A nanobody against an actinomycete DEAD/DEAH box helicase

The surface this nanobody covers is made of a loop rich in small polar residues, a helix carrying an arginine and a glutamate, and a short strand that ends at a proline. It belongs to a DEAD/DEAH box helicase from Actinomycetes, and the sequence shown may be just one domain of that protein.

Target sequence: MVLAAADPANAYGAALPWPEPPEGAGHKPGRKAGSLVVLVDGDLTLYMERGGKTLLAWPTDPEDPSLRAAAEALANAARAGALGTVTVERTNGVSALTSPLGRALESAGFNATPRGLRLRA

Starting nanobody: EVQLVESGGGLVQPGGSLRLSCAASGSISRFLYIAWYRQAPGKGRELVAGISFYGGTYYADSVKGRFTISRDNAKNTLYLQMNSLRPEDTAVYYCAFQDRLPGGSESVTYWGQGTLVTVSS

Folding the sequences together gives this model.
């Protein structure tokens, strides 16, 4: 489920604390305008900064099925036009091109470019 | 740090074919992104086709179905098979290999010298 970070249905940063950012990320989640969260079975799985370039991903195991589910949810939202054109450049402070999330995004239909993983509406 | 040598350019009639090669001085499997770009006279350099770290391929809309990117990791060589060539494909073609800097947060791109492709009757 993809939600605005400030959506009342998102408990993180309101009734629940944000989880610790993944190590090396260099930024923190927040209930900011234009930021999104991806919840999988109610668990915070992805946090997307405004603009869609920089993400936090809490699962780090490439085999974690929640990464695939979250990547598919983002792809579906992008195809439906809810996100506009998205280019994911960085995940947890490093290039998305070599990240576990980046692999999941390619499998979900994002195209790899030198800048990152892109899906157009 | 890596040397790239392009070959295979030349003069060809519309509808013809060419195969470009980019020989690298070392292993090509470690790069974040390996790609072909082109630059037509008076225009900016544009991405034509690429291969991601995980092996996914990307093509610009203008070349889909006509061009095929491939690699041979054993020979450290990147290829571009160009079929059904059109006058608008006339450009200098460059191979480009994107590498990560130590720490993984930054990248650098190595460029070949370019090979000229002219499509003209």
């Amino acid at each position: 489920m993809v939600l605005a970070a400030a959506d009342p249905a998102n408990a993180y940063g309101a009734a629940l604390p944000w989880p610790e950012p993944p190590e090396g990320a260099g930024h923190k989640p927040g209930r900011k305008a234009g930021s999104l969260v991806v919840l999988v079975d109610g668990d915070l799985t992805l946090y997307m900064e405004r603009g869609g370039k920089t993400l936090l991903a809490w699962p780090t195991d490439p085999e974690d099925p929640s990464l695939r589910a979250a990547a598919e949810a983002l792809a579906n939202a992008a195809r439906a036009g809810a996100l506009g054109t998205v280019t994911v450049e960085r995940t947890n402070g490093v290039s998305a091109l070599t990240s576990p999330l980046g692999r999941a995004l390619e499998s979900a239909g994002f195209n790899a470019t030198p800048r990152g993983l892109r899906l157009r509406a | 740090e890596v040397q790239l040598v392009e070959s295979g350019g030349g003069l060809v009639q519309p509808g013809g074919s060419l195969r470009l090669s980019c020989a690298a001085s070392g292993s090509i499997s470690r790069f974040l992104y390996i790609a072909w770009y082109r630059q037509a006279p008076g225009k900016g350099r544009e991405l034509v086709a690429g291969i991601s770290f995980y092996g996914g391929t990307y093509y610009a809309d203008s070349v889909k179905g006509r061009f095929t990117i491939s690699r041979d990791n054993a020979k450290n060589t990147l290829y571009l098979q160009m079929n059904s060539l059109r006058p608008e494909d006339t450009a200098v073609y460059y191979c480009a290999f994107q590498d990560r800097l130590p720490g993984g947060s930054e990248s650098v791109t190595y460029w070949g010298q370019g090979t000229l492709v002219t499509v003209s009757s």

All structures and effects described here are model predictions, and none has been checked by experiment. Residues are numbered sequentially along each chain, not by an antibody scheme. Each step mutates the parent sequence, meaning the best design up to that point.

1. What happens when the binder's glycine 56 is mutated to asparagine? This CDR2 glycine only grazes Glu106 on the target's helix. Predicted binding is greatly reduced, and the mutation is dropped. The model finds no reliable placement for the variant. The added side chain may be hard to accommodate among its present neighbours.

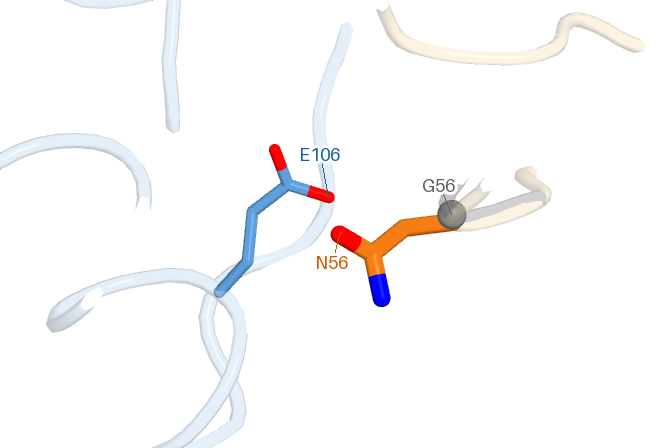
Glycine 56 to asparagine, laid onto the parent's pose near Glu106, with the old side chain gray, the new one orange and target residues blue. Only one of the repeated predictions is pictured each time, with dashes for its possible hydrogen bonds; the discussion ignores those that don't recur across predictions.

2. How does leucine 32 to serine fare? The leucine, in CDR1, rests against the target's Thr98. The variant is a better predicted binder and becomes the parent sequence. Serine only brushes Leu97 and Thr98, but in the binder's CDR3, Arg100 now packs against Thr98 and Gly104 forms a backbone-to-backbone hydrogen bond with the target's Ser95. The smaller residue probably lets CDR3 settle onto this loop.

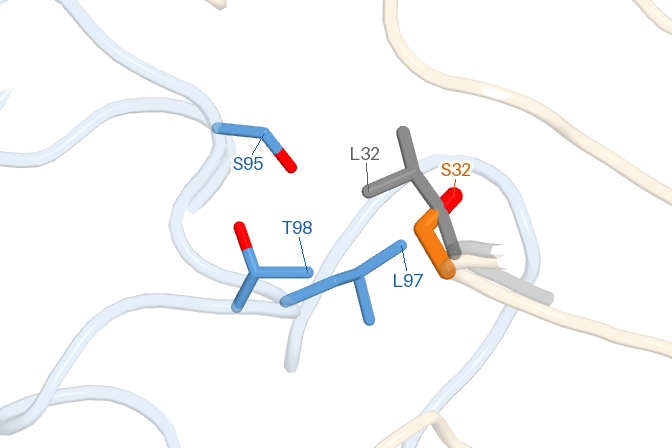
Leucine 32 to serine, with the target's Ser95, Leu97 and Thr98.

3. What is the effect of tyrosine 33 to phenylalanine? This CDR1 tyrosine lies against the target's Leu97, Ala112, Thr113 and Pro114, and hydrogen bonds to the Ala112 backbone. The mutation is predicted to be deleterious and is not kept. The ring still meets Ala112, Thr113 and Pro114, and the binder's Tyr54 gains contact with the target's Gly102, but the hydrogen bond and the Leu97 contact are gone. The hydroxyl likely anchors the ring to the strand.

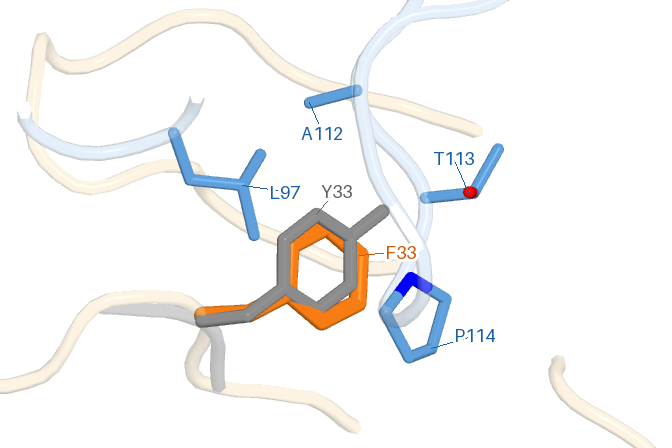
Tyrosine 33 to phenylalanine, with the target's Leu97, Ala112, Thr113 and Pro114.

4. And tyrosine 58 to arginine? In the parent, this CDR2 ring leans on Asn111 in the target's strand. The variant is expected to be a much weaker binder and is discarded. Arginine touches Thr113 instead, while the binder's Tyr33 loses the target's Leu97, and its Ser105 loses a backbone hydrogen bond to Arg90. A long, charged chain seems a poor fit for this uncharged stretch of strand.

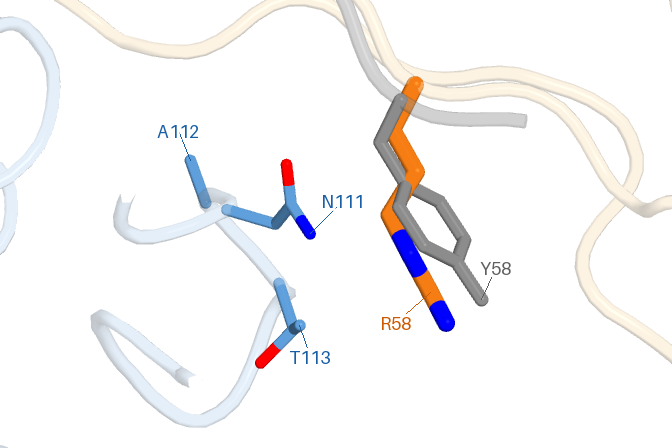
Tyrosine 58 to arginine, with the target's Asn111, Ala112 and Thr113.

5. What follows from tyrosine 54 to lysine? This CDR2 tyrosine hydrogen bonds to the backbone of the target's Thr98 and Ser99, and packs against both and against Arg103. The variant comes out far behind in the prediction, with no dependable binding position, and the parent stands. Lysine gives up a broad ring and brings positive charge near Arg103, either of which could be responsible.

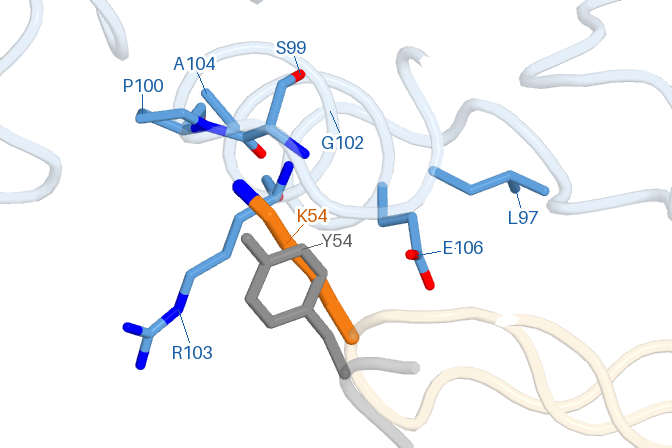
Tyrosine 54 to lysine, laid onto the parent's pose near target residues including Ser99, Arg103 and Glu106.

6. What do tyrosine 54 to phenylalanine, glycine 56 to asparagine and tyrosine 58 to leucine do together? In CDR2, Tyr54 contacts the target's Thr98, Ser99 and Arg103, Gly56 grazes Glu106, and Tyr58 leans on Asn111. Predicted binding is improved, and all three enter the parent sequence. Phe54 gives up the backbone hydrogen bonds but packs against Thr98, Gly102, Arg103 and Glu106. Asn56 hydrogen bonds to Glu106, and Leu58 spans Asn111 and Thr113. No single mutation can take the credit. Since Asn56 alone is strongly unfavourable in step 1, its value appears to depend on one or both neighbours.

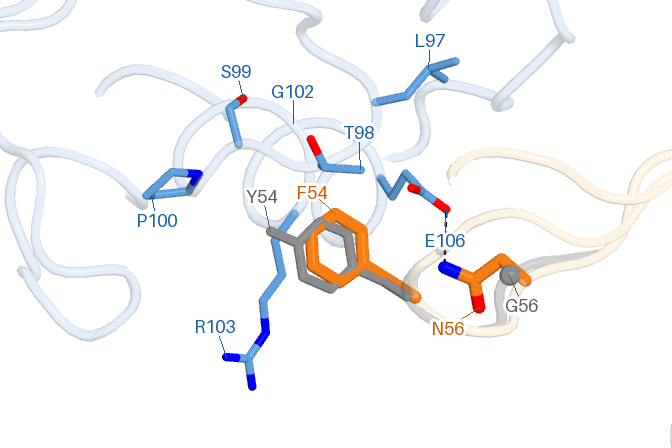
Tyrosine 54 to phenylalanine and glycine 56 to asparagine, with target residues including Thr98, Gly102, Arg103 and Glu106.

7. Where does arginine 100 to leucine lead? The CDR3 arginine packs against the target's Thr98 and hydrogen bonds to it. The mutation is predicted to be beneficial and is carried forward. Leucine rests on both Ser95 and Thr98, and the binder's Ser32 now packs against the target's Leu97, although framework Leu47 loses contact with Pro114. A compact nonpolar side chain may cover this uncharged loop at less cost than a flexible, charged one.

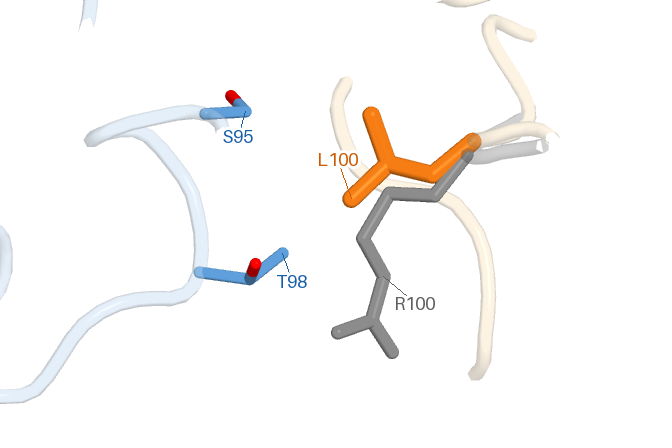
Arginine 100 to leucine, with the target's Ser95 and Thr98.

8. What about leucine 58 to isoleucine, glycine 103 to valine and glycine 104 to serine? Leu58 sits on the target's Asn111 and Thr113, while in CDR3, Gly103 skims Val94 and Gly104 bonds to the Ser95 backbone. The variant is a far poorer predicted binder, cannot be placed with confidence, and is set aside. Losing two glycines may restrict the shape of CDR3, but the three effects cannot be separated.

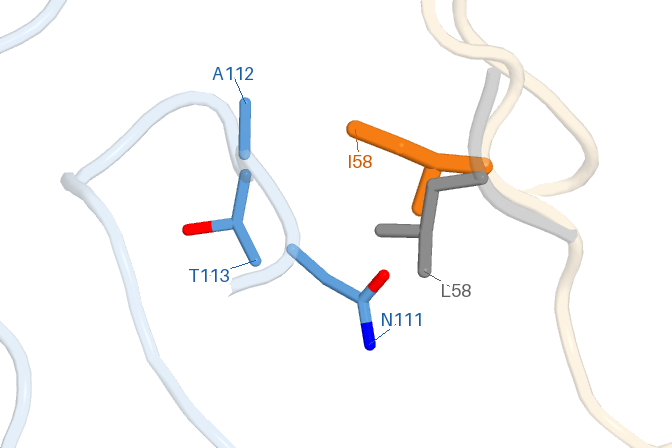
Leucine 58 to isoleucine, laid onto the parent's pose beside the target's Asn111, Ala112 and Thr113.

9. How does the design respond to glycine 104 to tryptophan alone? The glycine supplies CDR3's backbone hydrogen bond to the target's Ser95. Predicted binding is sharply reduced, so glycine stays. Tryptophan loses that bond and merely grazes the target's Arg90. The binder's Leu100 slips off Thr98, though its Phe54 picks up Gly102. Having no side chain probably lets glycine bring the two backbones close together.

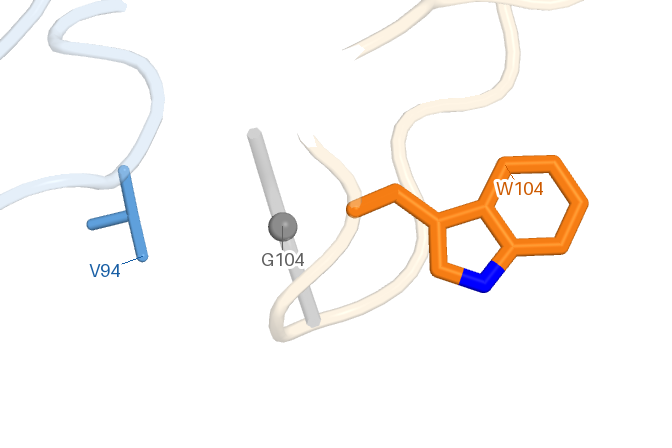
Glycine 104 to tryptophan, with the target's Val94.

10. What comes of serine 52 to phenylalanine? This CDR2 serine hydrogen bonds to the target's Glu106. The variant falls far behind in the prediction and is rejected. The ring packs against Leu97, Ala112, Thr113 and Pro114, and the binder shifts. Its Leu100 and Gly104 reach the target's Arg90, but its Tyr33 loses the Ala112 hydrogen bond and its packing against Ala112 and Thr113. Phenylalanine cannot bond to Glu106 as serine does, and it apparently takes over space that Tyr33 needs.

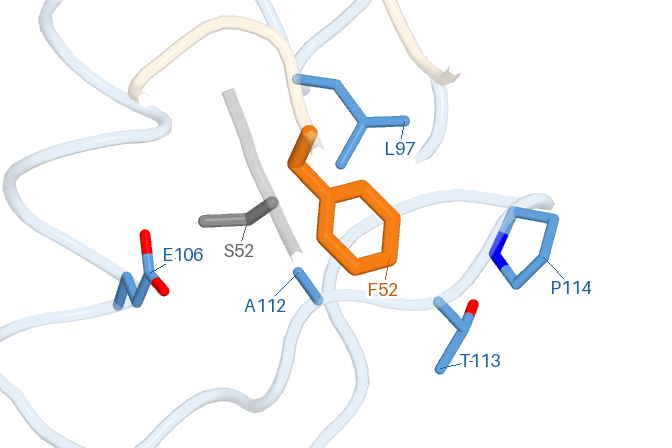
Serine 52 to phenylalanine, with the target's Leu97, Glu106, Ala112, Thr113 and Pro114.

11. What if tyrosine 33 to leucine, asparagine 56 to arginine and glutamine 98 to arginine are combined? The original residues hydrogen bond, respectively, to the target's Ala112 backbone, Glu106 and, from CDR3, the Pro114 backbone. The combination is predicted to be strongly deleterious, yields no convincing complex, and is dropped. Disturbing three polar anchors at once is a plausible cause, with the share of each unknown.

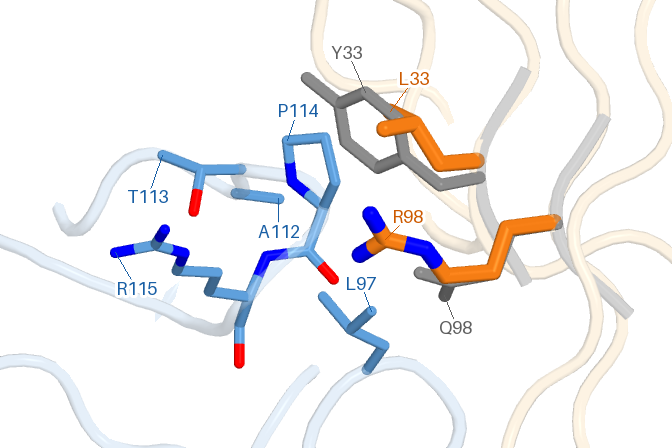
Tyrosine 33 to leucine and glutamine 98 to arginine, laid onto the parent's pose near target residues including Ala112, Pro114 and Arg115.

12. How does serine 105 to lysine compare? The CDR3 serine lightly touches the target's Arg90, Gly93, Val94 and Ser95. Predicted binding is essentially unchanged, and the parent is retained. Lys105 hydrogen bonds to Arg90 through its own backbone, which suggests that the side chain matters little here.

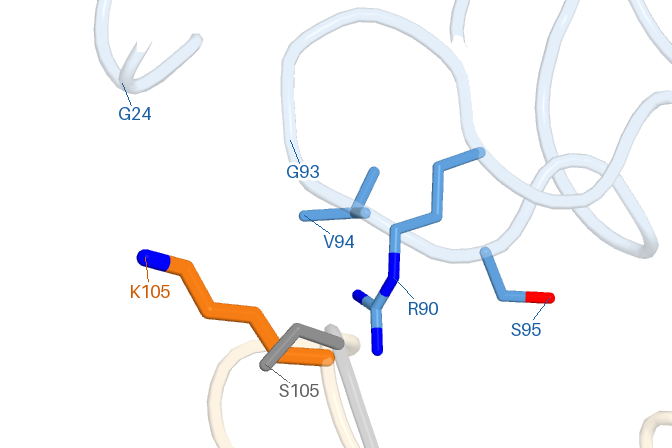
Serine 105 to lysine, with target residues including Arg90, Gly93, Val94 and Ser95.

13. What is the result of tyrosine 33 to leucine, glycine 104 to proline and serine 105 to isoleucine? Tyr33 and Gly104 bond to the target's backbone at Ala112 and Ser95, while Ser105 makes only glancing contacts. The variant is expected to be a far weaker binder and is not adopted. Leu33 keeps only Pro114, Pro104 has no stable contact, and Ile105 rests on Arg90. The binder's Leu58 trades Asn111 and Thr113 for Ala112, and its Phe54 adds Leu97 and Gly102. These gains probably cannot offset the two lost hydrogen bonds.

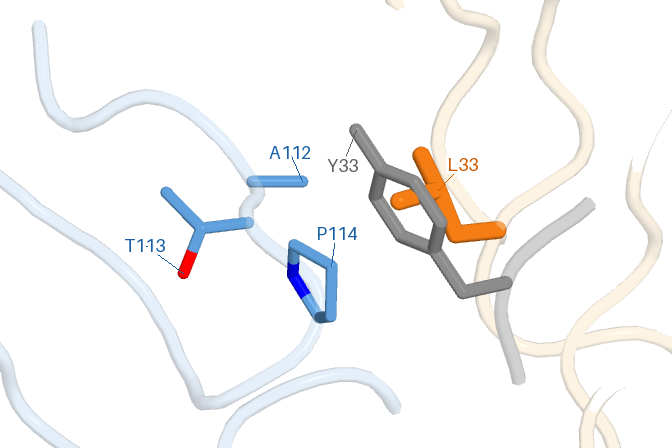
Tyrosine 33 to leucine, with the target's Ala112, Thr113 and Pro114.

14. What does leucine 100 to isoleucine do? The CDR3 leucine covers the target's Ser95 and Thr98. The mutation is predicted to be neutral, and leucine remains. Isoleucine packs against Ser95 alone, so similar size and nonpolar character may matter more than exact shape.

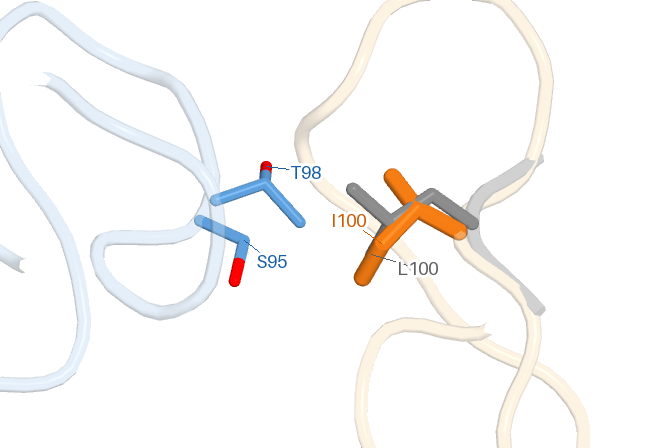
Leucine 100 to isoleucine, with the target's Ser95 and Thr98.

15. How do tyrosine 33 to serine, phenylalanine 53 to tyrosine and glycine 104 to tyrosine play out? Tyr33 holds the target's Ala112 to Pro114 segment, CDR2's Phe53 packs against Thr98, and Gly104 bonds to Ser95. The variant is a much poorer predicted binder, with no trustworthy placement, and is discarded. Positions 33 and 104 are likely contributors, given steps 3 and 9, so little can be concluded about position 53.

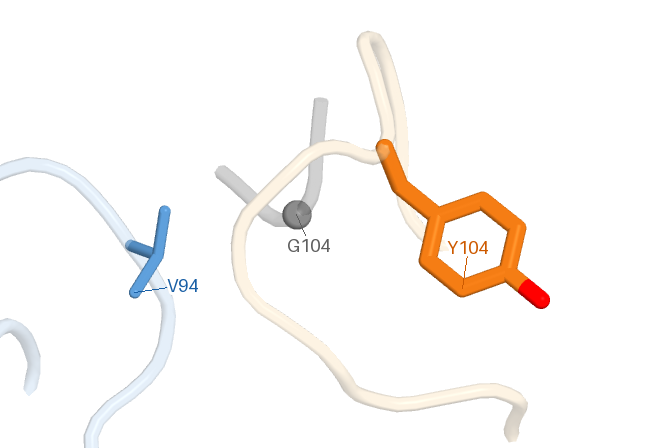
Glycine 104 to tyrosine, laid onto the parent's pose beside the target's Val94.

16. What about serine 52 to tyrosine with leucine 100 to glutamine and glycine 103 to proline? Ser52 bonds to the target's Glu106, Leu100 covers Ser95 and Thr98, and Gly103 skims Val94. Predicted binding is greatly reduced, and the parent stands. The model settles on no clear arrangement. Tyrosine may crowd the site as phenylalanine seems to, though the CDR3 mutations could also contribute.

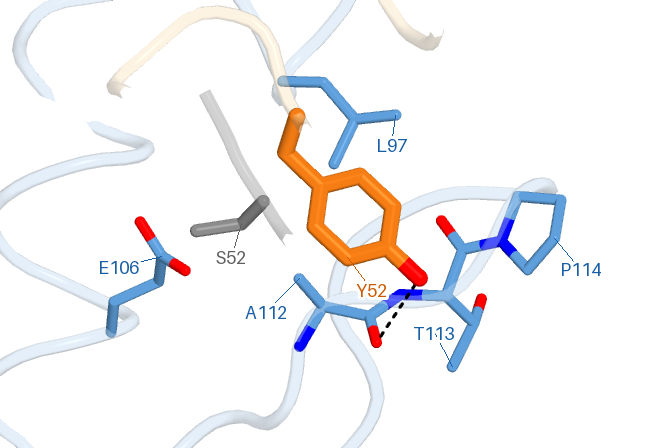
Serine 52 to tyrosine, with the target's Leu97, Glu106, Ala112, Thr113 and Pro114.

17. What happens with serine 52 to lysine, glutamine 98 to leucine and leucine 100 to histidine? Ser52 and Gln98 hydrogen bond to the target's Glu106 and Pro114 backbone, and Leu100 covers Ser95 and Thr98. The trio comes out far behind in the prediction, without a reliable complex, and is not kept. Lysine could in principle pair with Glu106 but may be too long for the space, and leucine lacks glutamine's hydrogen-bonding amide.

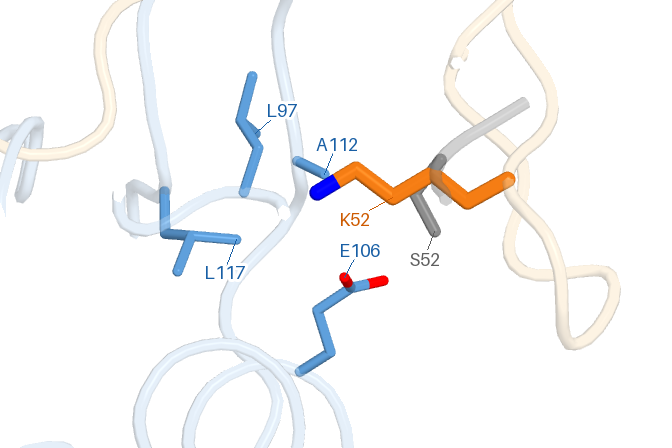
Serine 52 to lysine, laid onto the parent's pose near the target's Leu97, Glu106, Ala112 and Leu117.

18. What is the effect of serine 52 to valine? The serine's partner is again the target's Glu106. The variant is expected to be a much weaker binder, has no secure binding position, and is dropped. Valine is only modestly larger but has no hydroxyl. Taken with the other mutations here, this suggests that the site needs both small size and a hydrogen bond donor.

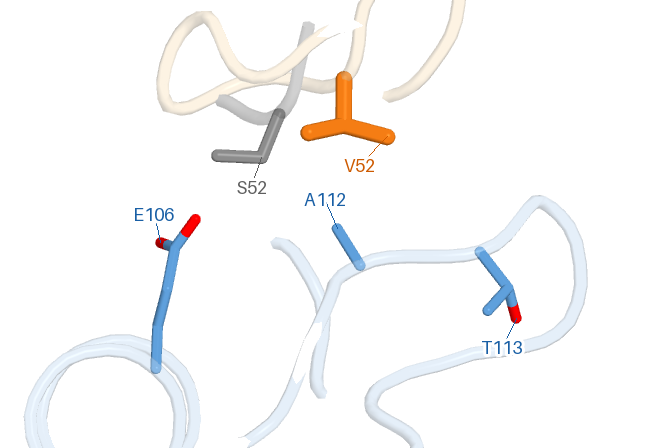
Serine 52 to valine, with the target's Glu106, Ala112 and Thr113.

The best design overall is the one from step 7. It carries leucine 32 to serine, tyrosine 54 to phenylalanine, glycine 56 to asparagine, tyrosine 58 to leucine and arginine 100 to leucine. It is a far better predicted binder than the start, and its interface is modelled with confidence.

Final nanobody: EVQLVESGGGLVQPGGSLRLSCAASGSISRFSYIAWYRQAPGKGRELVAGISFFGNTLYADSVKGRFTISRDNAKNTLYLQMNSLRPEDTAVYYCAFQDLLPGGSESVTYWGQGTLVTVSS

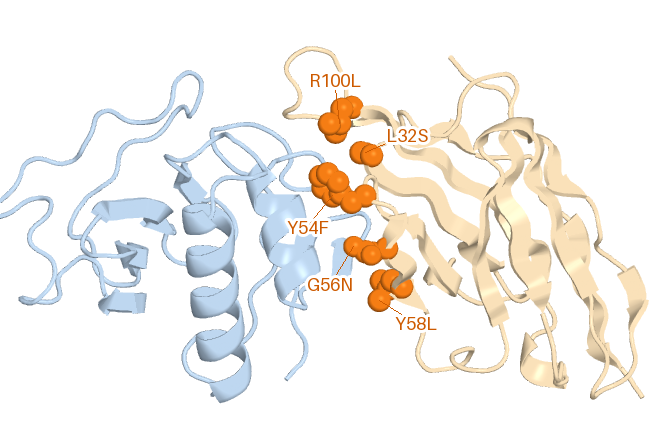
The whole final complex, with the target pale blue, the binder pale orange and side chains that differ from the start as orange spheres.

What, then, does this target want from a binder? Along its strand and the adjoining proline, the predictions favor a tyrosine at binder position 33, packing against Ala112 to Pro114 and bonding to the Ala112 backbone. Gln98 adds a bond to the Pro114 backbone, though it is never varied alone. At the target's helix, they favor a small hydroxyl-bearing residue at binder position 52 for Glu106, with Asn56 as a second partner in the company of Phe54 and Leu58.

Over the target's loop from Ser95 to Thr98, they favor a small residue at binder position 32, leucine or isoleucine at 100, and glycine at 104, while Phe53 rests on Thr98 and position 105 accepts serine or lysine. They weigh against bulky or nonpolar residues at 52, loss of the hydroxyl at 33, positive charge at 54 or 58, and a large side chain at 104.